The target is a cupredoxin domain-containing protein from Alicyclobacillus: MALLFTAFLATLPYGLSTPAQPPASVSTTPPASVSTTPPASVSTTQSQPSASSATTTGHTVTYQIVTNEIKAQQADGSTVEVYRFDPSVFVVRQGDQVRLQIRGLKGHDHPVLLEGYHLHAVIHRNQTTTLSFQANKVGTYRLICTTHADAAHEGPMEAYLVVLP

The starting design is an 85-residue minibinder: MKKKIIYYEDYKIIYDKGVLILEKLGEGESEVLIILDKEFLSKYPNGEIDYDELYQNAKDNFVLTDEEIDKAAKVIIEGYKKALQ

The predicted pose of the binder on its target:
């Protein structure tokens, strides 16, 4: 009864799958993705009168966010510290009224910039700072703490606003 | 240039690096009401922001009632002069 699981052997053949590796394809891509079609064609209706046309129409979408910190000791005994936003992705639709309610849970004050929208705020330690705006531009835009902008400064402390059509 | 913070009633102005942020303060929270970026403020290096341009900027870019904009704009006009002193 051993079957040992030698079954792993089966893994070997892939050697020949040079192009496609294991699994990687994992996730199974169906053909290409199923690109099936497109969706676009899917006509799901987008008949909703796109909020994109109105300056004040659209749903109100609110995100509750905290500043967070990951701290770890490396093998050489030194400490690595990185600040972040949680959650770090906000998905909305063009025309939505967006409220980002950010609590300064970790760190000192965090000056932040939402690039592309040119919005500035300071996330005050131990307070909730709310930034409200209408998402008028489709795309992906970075919210970044400018004092933690890269690895040398305990960052990048960033999140992303994704504005869908 | 040095960061300036100005308080008036339950408003707070943060002026730093050519950007002005107006917040309304509450218990344990702040709400960003208006942001004036470098491009806007560079038109007023002498501290004399035009009320009508400020009002329209706020109406176009932020979610505020007309009354809220009127009050906030008056606070900003005086606070920006102080921040430049």

The site is a set of target strands. The binder's fourth strand and the loop before it lie alongside one of them, with Gly28, Ser30 and Val32 making backbone hydrogen bonds to target Thr128 and Thr130. Nonpolar binder side chains cover target Leu119, His120, Ala121, Val122 and Leu131, while binder Glu23 hydrogen-bonds to target His124.

Every structure and outcome here is computed, and none is measured. Each design is built on and compared with the best so far, called the template. Mutations are always in the binder. Residues numbered above 85 are the target's, and lower numbers are the binder's unless marked otherwise.

## Design 1: position 31

Q: Is Glu31 to His likely to make the binder stickier toward the target?

A: No, it is predicted to be much less sticky. Glu31, in the fourth strand, only grazes Arg99, Thr130 and Ser132. Histidine rests against Thr130, and the binder moves, bringing Phe62 onto Leu119 and Val63 onto Phe133. These added contacts do not explain the loss.

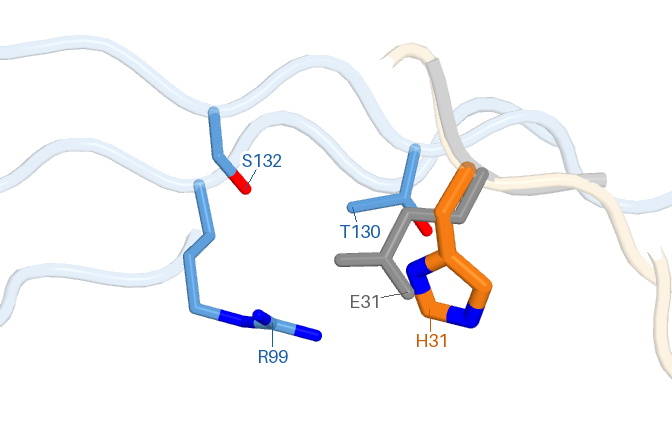
Glu31 to His near Arg99, Thr130 and Ser132, with the old side chain gray, the new one orange and target residues blue. The close-ups each come from a single predicted structure, whose polar contacts are dashed; the text goes by what most predictions agree on, which may be fewer bonds.

## Design 2: position 63

Q: How does Val63 to Ile change binding?

A: It boosts predicted binding. This loop valine only brushes Gln97, whereas isoleucine settles against Gln97, Ser132 and Phe133. With the binder in this orientation, the extra carbon probably helps it reach the patch. This design becomes the template.

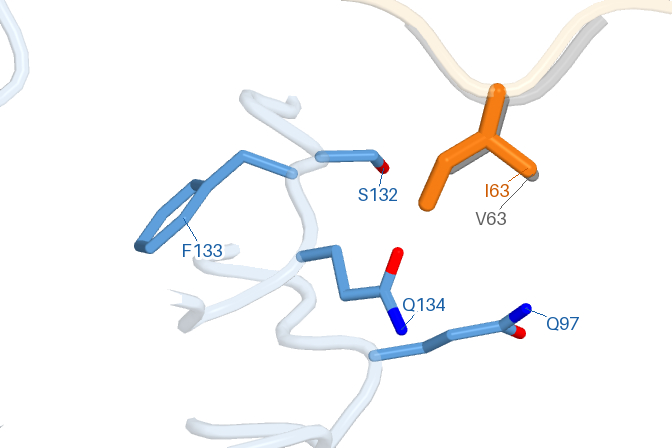
Val63 to Ile beside target Gln97, Ser132, Phe133 and Gln134.

## Design 3: positions 23 and 32

Q: Is Glu23 to Gln with Val32 to Ser favourable or unfavourable for binding?

A: Strongly unfavourable, by prediction. In the template, third-strand Glu23 hydrogen-bonds to His124, and Val32 lies against Leu131. Glutamine removes the negative charge, and serine gives up nonpolar surface. Either could matter, but the variant cannot be placed reliably on the target, so its contacts are unknown.

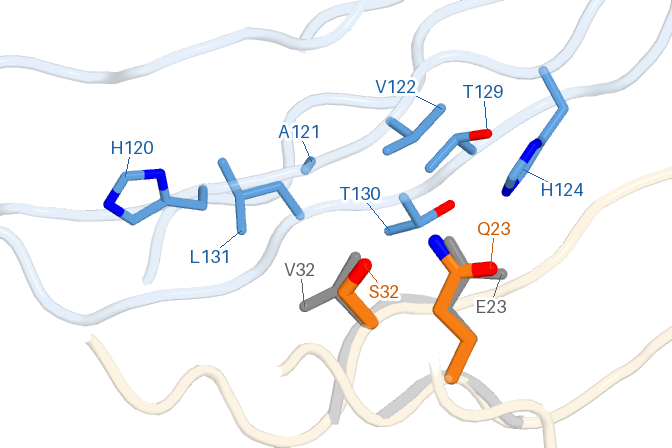
Glu23 to Gln and Val32 to Ser overlaid on the earlier pose, near target His124, Thr130 and Leu131.

## Design 4: positions 23 and 35

Q: Would you say Glu23 to Pro with Ile35 to Val makes a better or a worse binder?

A: A far worse binder is predicted. Glu23 normally meets His124 and Ile35 covers Leu119 and His120, but no dependable arrangement emerges for this variant. Proline cannot reproduce glutamate's hydrogen bond and tends to disrupt strands, making it a plausible cause, though the pair does not isolate it.

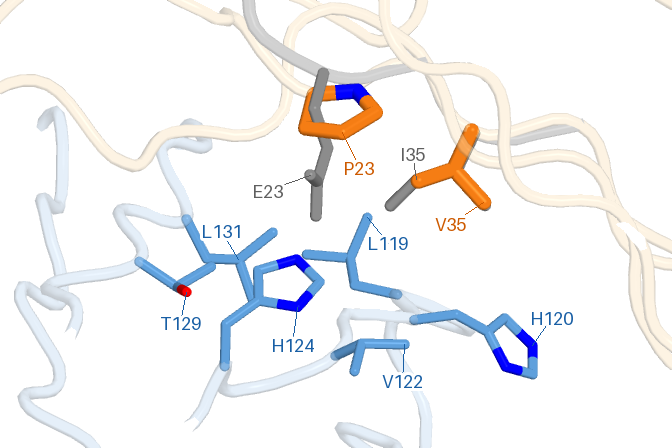
Glu23 to Pro and Ile35 to Val overlaid on the earlier pose, near target Leu119, His120 and His124.

## Design 5: positions 24 and 35

Q: Does Lys24 to Arg with Ile35 to Val make the association less stable?

A: No, the modelled association becomes more stable. Neither residue at third-strand position 24 holds a target contact, and fourth-strand Val35 still covers Leu119 and His120. The binder resettles: Ile14 leaves Val122, Asp37 meets His118, and Lys59 and Asp60 gain backbone hydrogen bonds to Gln134.

The smaller valine may permit this seating, but neither mutation can be credited alone. Both enter the template, and the result strengthens the suspicion against proline in the previous design.

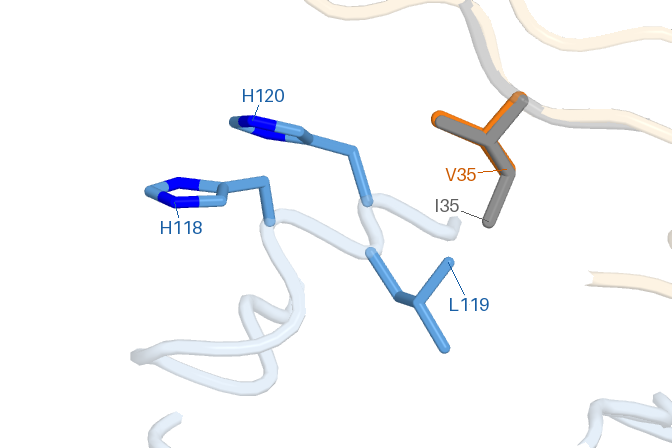
Ile35 to Val near target His118, Leu119 and His120, with the old binder overlaid on the new pose.

## Design 6: positions 62 and 74

Q: Phe62 to Asn with Lys74 to Asn would impair recognition of the target. True?

A: True, predicted recognition is badly impaired. Loop residue Phe62 leans on Leu119 and makes a backbone hydrogen bond to Gln134, and asparagine keeps neither. Position 74, in the third helix, stays out of contact. The binder slides, gaining contacts at Val122 and Thr129 but separating Val32 from Leu131 and Val35 from Leu119. Lost cover over these leucines is a likely cost.

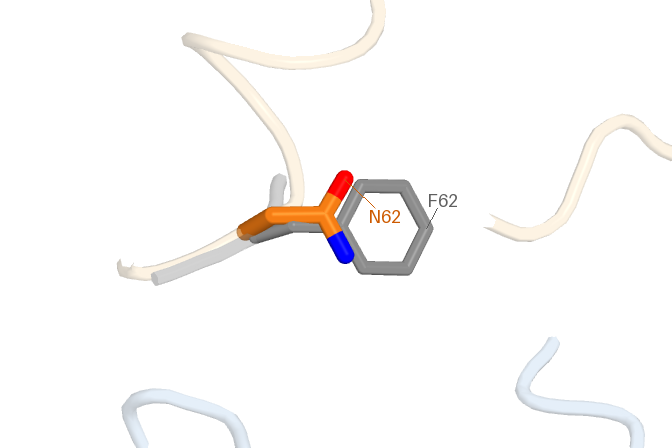
Phe62 to Asn, with the old binder overlaid on the new pose and no target residue near enough to draw.

## Design 7: position 23

Q: Is Glu23 to Trp likely to make the binder stickier?

A: No, it is expected to be far less sticky. Tryptophan spreads over Ala121, Val122 and Thr129 but gives up the hydrogen bond to His124. As the binder adjusts, Ile21 leaves Ala121 and Ser30 loses its bond to Gln127. Bulk appears to be a poor substitute for a well-placed polar partner to the histidine.

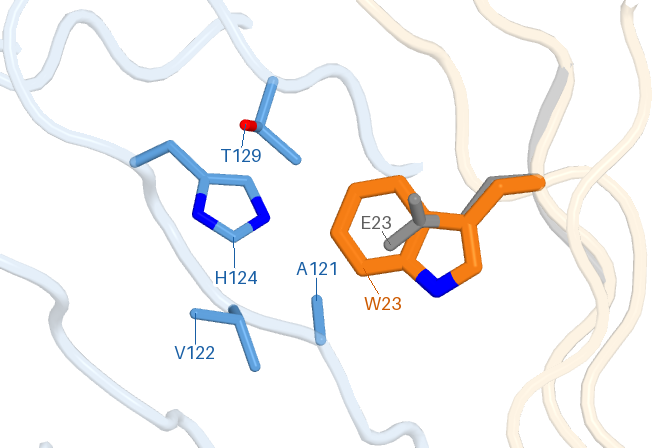
Glu23 to Trp near target Ala121, Val122, His124 and Thr129, with the old binder overlaid on the new pose.

## Design 8: positions 37 and 71

Q: Briefly, what does Asp37 to Trp with Lys71 to Asn do to binding?

A: It sharply erodes predicted binding. Loop residue Asp37 touches His118 in the template, while Lys71, in the third helix, has no lasting target partner. A large indole may not fit where the small aspartate sits, but the variant's placement is too uncertain to tell.

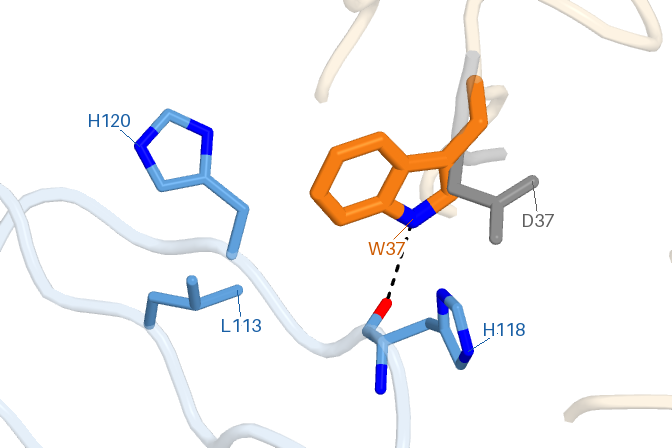
Asp37 to Trp with target Leu113, His118 and His120.

## Design 9: positions 24 and 32

Q: Is Arg24 to Thr with Val32 to Ser favourable or unfavourable?

A: Very unfavourable in the model. Position 24 remains off the interface. Ser32 keeps the backbone bond to Thr130 but loses valine's contact with Leu131, and Ser30, Val35 and Asp60 also lose contacts. Both designs carrying Ser32 fare poorly, which suggests that backbone pairing needs nonpolar support here, although each includes a second mutation.

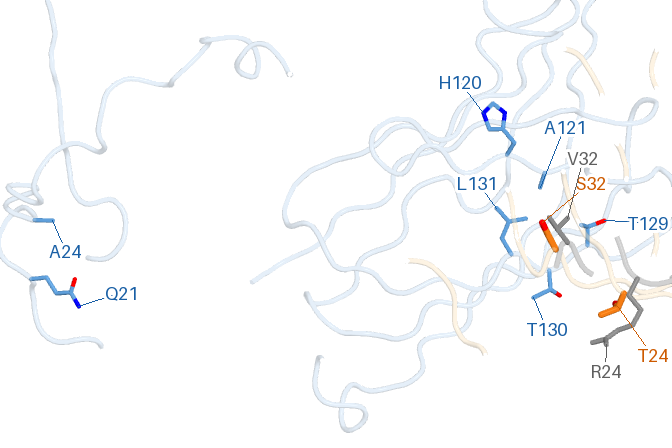
Arg24 to Thr and Val32 to Ser, with target residues including His120, Thr130 and Leu131.

## Design 10: positions 62 and 78

Q: Could you judge whether Phe62 to Asn with Glu78 to Trp gives a better or a worse binder?

A: A much worse one, as computed. Asn62 again lets go of Leu119 and Gln134. In the third helix, Trp78 finds target Phe8 where glutamate had no regular partner, and the binder sits in a different orientation. The new aromatic contact apparently fails to make up for what is lost.

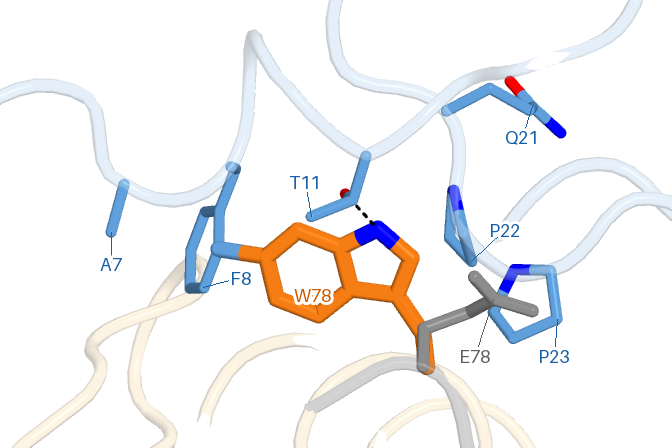
Glu78 to Trp near target Ala7, Phe8 and Thr11, with the old binder overlaid on the new pose.

## Design 11: position 27

Q: Does Glu27 to Thr make the association less stable?

A: Yes, it is predicted to be far less stable. Neither side chain at this loop position engages the target consistently, yet Val35 leaves Leu119, Asp37 leaves His118, and Lys59 loses its bond to Gln134. Direct contacts offer no explanation. The mutation may alter the loop leading into the pairing strand.

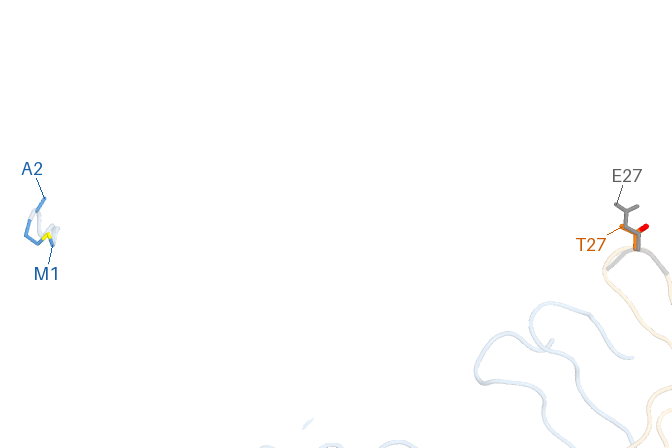
Glu27 to Thr with target Met1 and Ala2.

## Design 12: positions 75 and 82

Q: Val75 to Ala with Lys82 to Ser would impair recognition. True?

A: True, modelled recognition suffers greatly. Both positions lie in the third helix, without persistent target contact before or after. The binder moves and Asp60 loses its backbone bond to Gln134, which hardly explains so large a drop. Weaker support for the binder's own fold is one possibility.

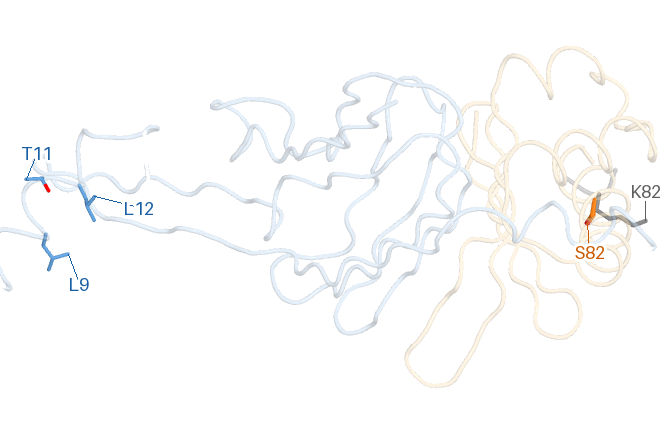
Lys82 to Ser with target Leu9, Thr11 and Leu12.

## Design 13: positions 63 and 78

Q: Is Ile63 to Phe with Glu78 to Lys likely to make the binder stickier?

A: No, the prediction is less sticky. Phenylalanine keeps Gln97 but loses Ser132 and Phe133, while position 78 stays clear of the target. Ile14 regains Val122, but the Asp37 contact with His118 goes, as do the bonds from Lys59 and Asp60 to Gln134. The ring may suit this patch poorly, though the charge reversal could contribute.

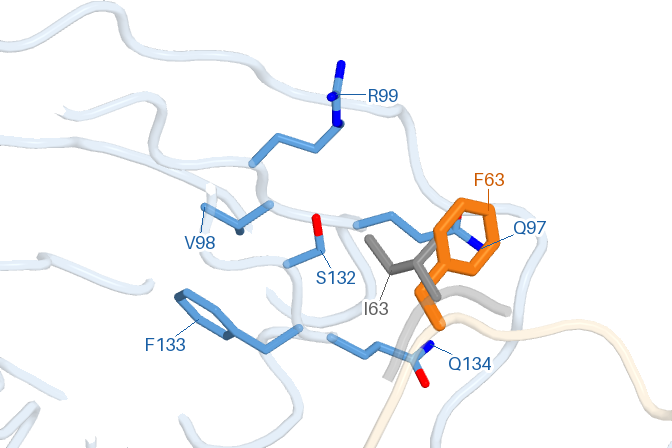
Ile63 to Phe near target Gln97, Ser132, Phe133 and Gln134.

## Design 14: positions 63 and 74

Q: How, in short, does Ile63 to Met with Lys74 to Thr change binding?

A: It erodes computed binding. Methionine keeps Gln97, Ser132 and Phe133 and also reaches Gln134, while position 74 remains unengaged. Although Ile14 returns to Val122, the binder loses contacts from Val32 to Leu131, Val35 to Leu119 and Asp37 to His118. The longer side chain may gain locally at the expense of the overall fit.

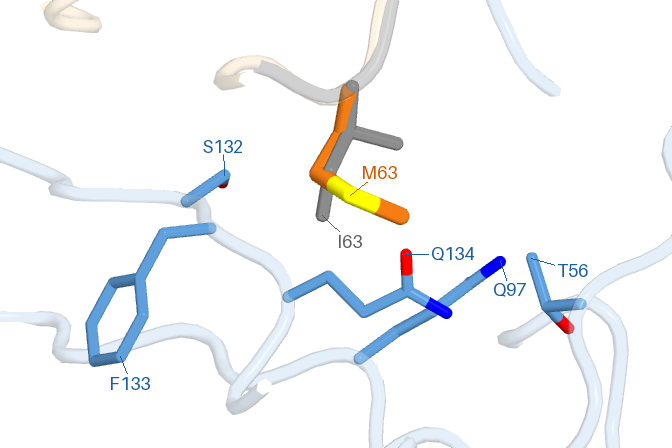
Ile63 to Met near target Gln97, Ser132, Phe133 and Gln134, with the old binder overlaid on the new pose.

## Design 15: positions 63 and 75

Q: Is Ile63 to Val with Val75 to Lys favourable or unfavourable?

A: Neither; the prediction looks neutral. Valine now reaches Gln97, Ser132 and Phe133 just as isoleucine does, so the seating adopted in design 5 seems to make the extra carbon unnecessary. Position 75 still has no target partner, and Glu23 lies less snugly against His124. The template stays as it is.

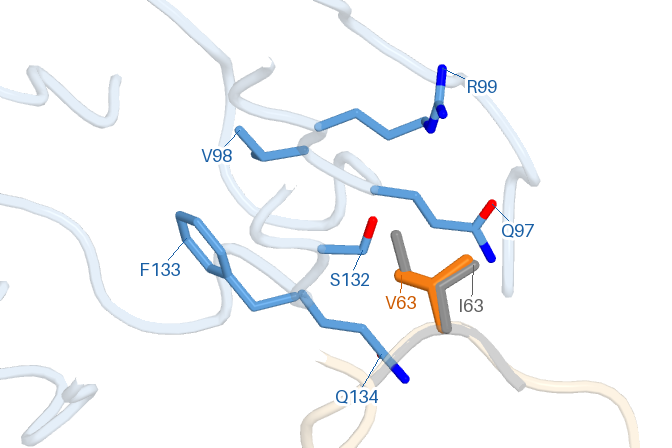
Ile63 to Val near target Gln97, Ser132 and Phe133.

## Design 16: position 63

Q: Would you expect Ile63 to Phe alone to give a better or a worse binder?

A: A worse binder is predicted. The ring again holds Gln97 while losing Ser132 and Phe133. Ile14 picks up Val122, but Val32, Val35 and Asp37 come away from Leu131, Leu119 and His118, respectively. This time the loss belongs to phenylalanine, probably because the patch prefers a compact, branched side chain.

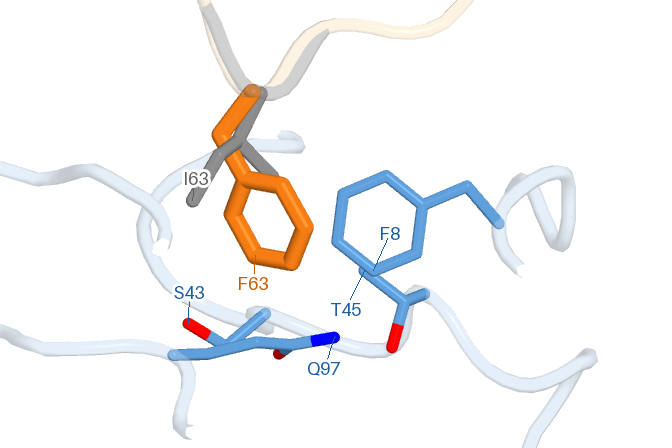
Ile63 to Phe near target Phe8, Ser43, Thr45 and Gln97, with the old binder overlaid on the new pose.

## Design 17: positions 30 and 63

Q: Does Ser30 to Thr with Ile63 to Val make the association less stable?

A: No, it is predicted to become more stable. In the fourth strand, Thr30 keeps serine's hydrogen bond to Gln127 and its backbone pairing with Thr128 and Thr130, and now also touches His124. Val63 retains isoleucine's partners.

Threonine preserves the hydroxyl, adds a methyl group and suits strands well, so it is the likelier source of the gain, though it is not tested alone. Both mutations enter the template.

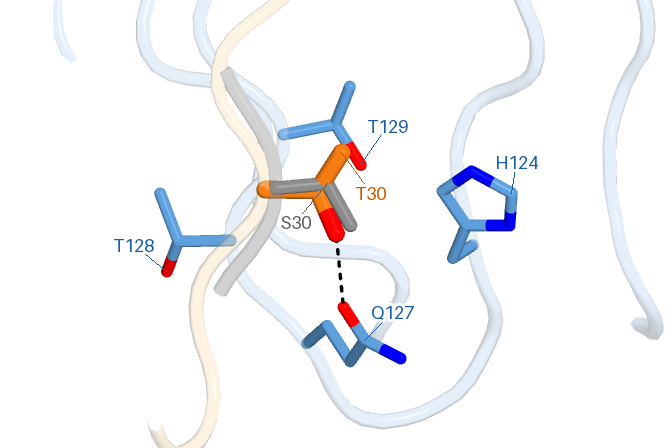
Ser30 to Thr beside target His124, Gln127, Thr128 and Thr129.

## Design 18: positions 23 and 28

Q: Glu23 to Leu with Gly28 to Asp would impair recognition. True?

A: True, a severe impairment is predicted. Leucine cannot replace glutamate's hydrogen bond to His124. Loop residue Gly28 pairs with the backbone of Thr128, perhaps in a shape that aspartate adopts less easily. With no trustworthy model of the bound variant, both explanations remain tentative.

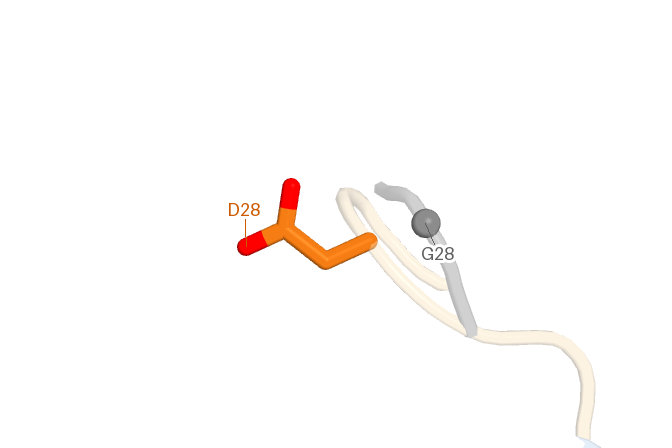
Gly28 to Asp overlaid on the earlier pose, with no target residue near enough to draw.

## What the target wants

The best design is design 17, predicted to bind far better than the start. It carries Lys24 to Arg, Ser30 to Thr and Ile35 to Val, with position 63 back at valine.

Its sequence is: MKKKIIYYEDYKIIYDKGVLILERLGEGETEVLIVLDKEFLSKYPNGEIDYDELYQNAKDNFVLTDEEIDKAAKVIIEGYKKALQ

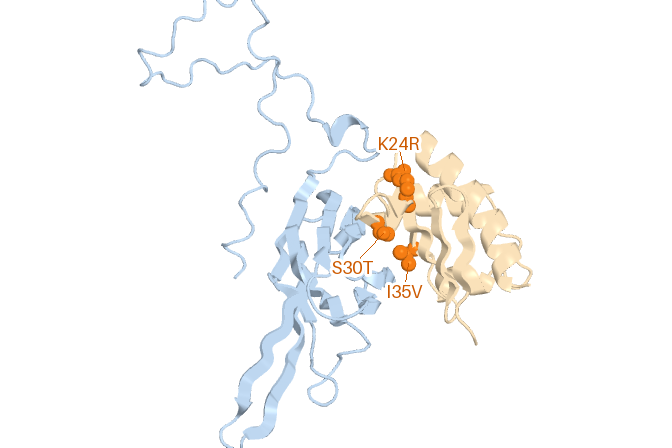
The final complex, with the target pale blue, the binder pale orange and side chains that differ from the start as orange spheres.

The predictions favour a binder that pairs its backbone with target Thr128 and Thr130 through positions 28, 30 and 32, and with Gln134 through positions 59 to 62. Around target His124, they favour glutamate at 23 for hydrogen bonding and threonine at 30. Nonpolar Val19, Ile21, Val32, Val35 and Phe62 cover the surface formed by Leu119, His120, Ala121 and Leu131, with a small Asp37 beside His118. Valine or isoleucine at 63 suits the patch at Gln97, Ser132 and Phe133.

They disfavour replacing Glu23, histidine at 31 and phenylalanine at 63. Paired mutations also argue, less directly, against small polar residues at 32 or 62, tryptophan at 37 and methionine at 63. Even positions without a target contact, such as Glu27, call for care, because changing them can move the whole binder.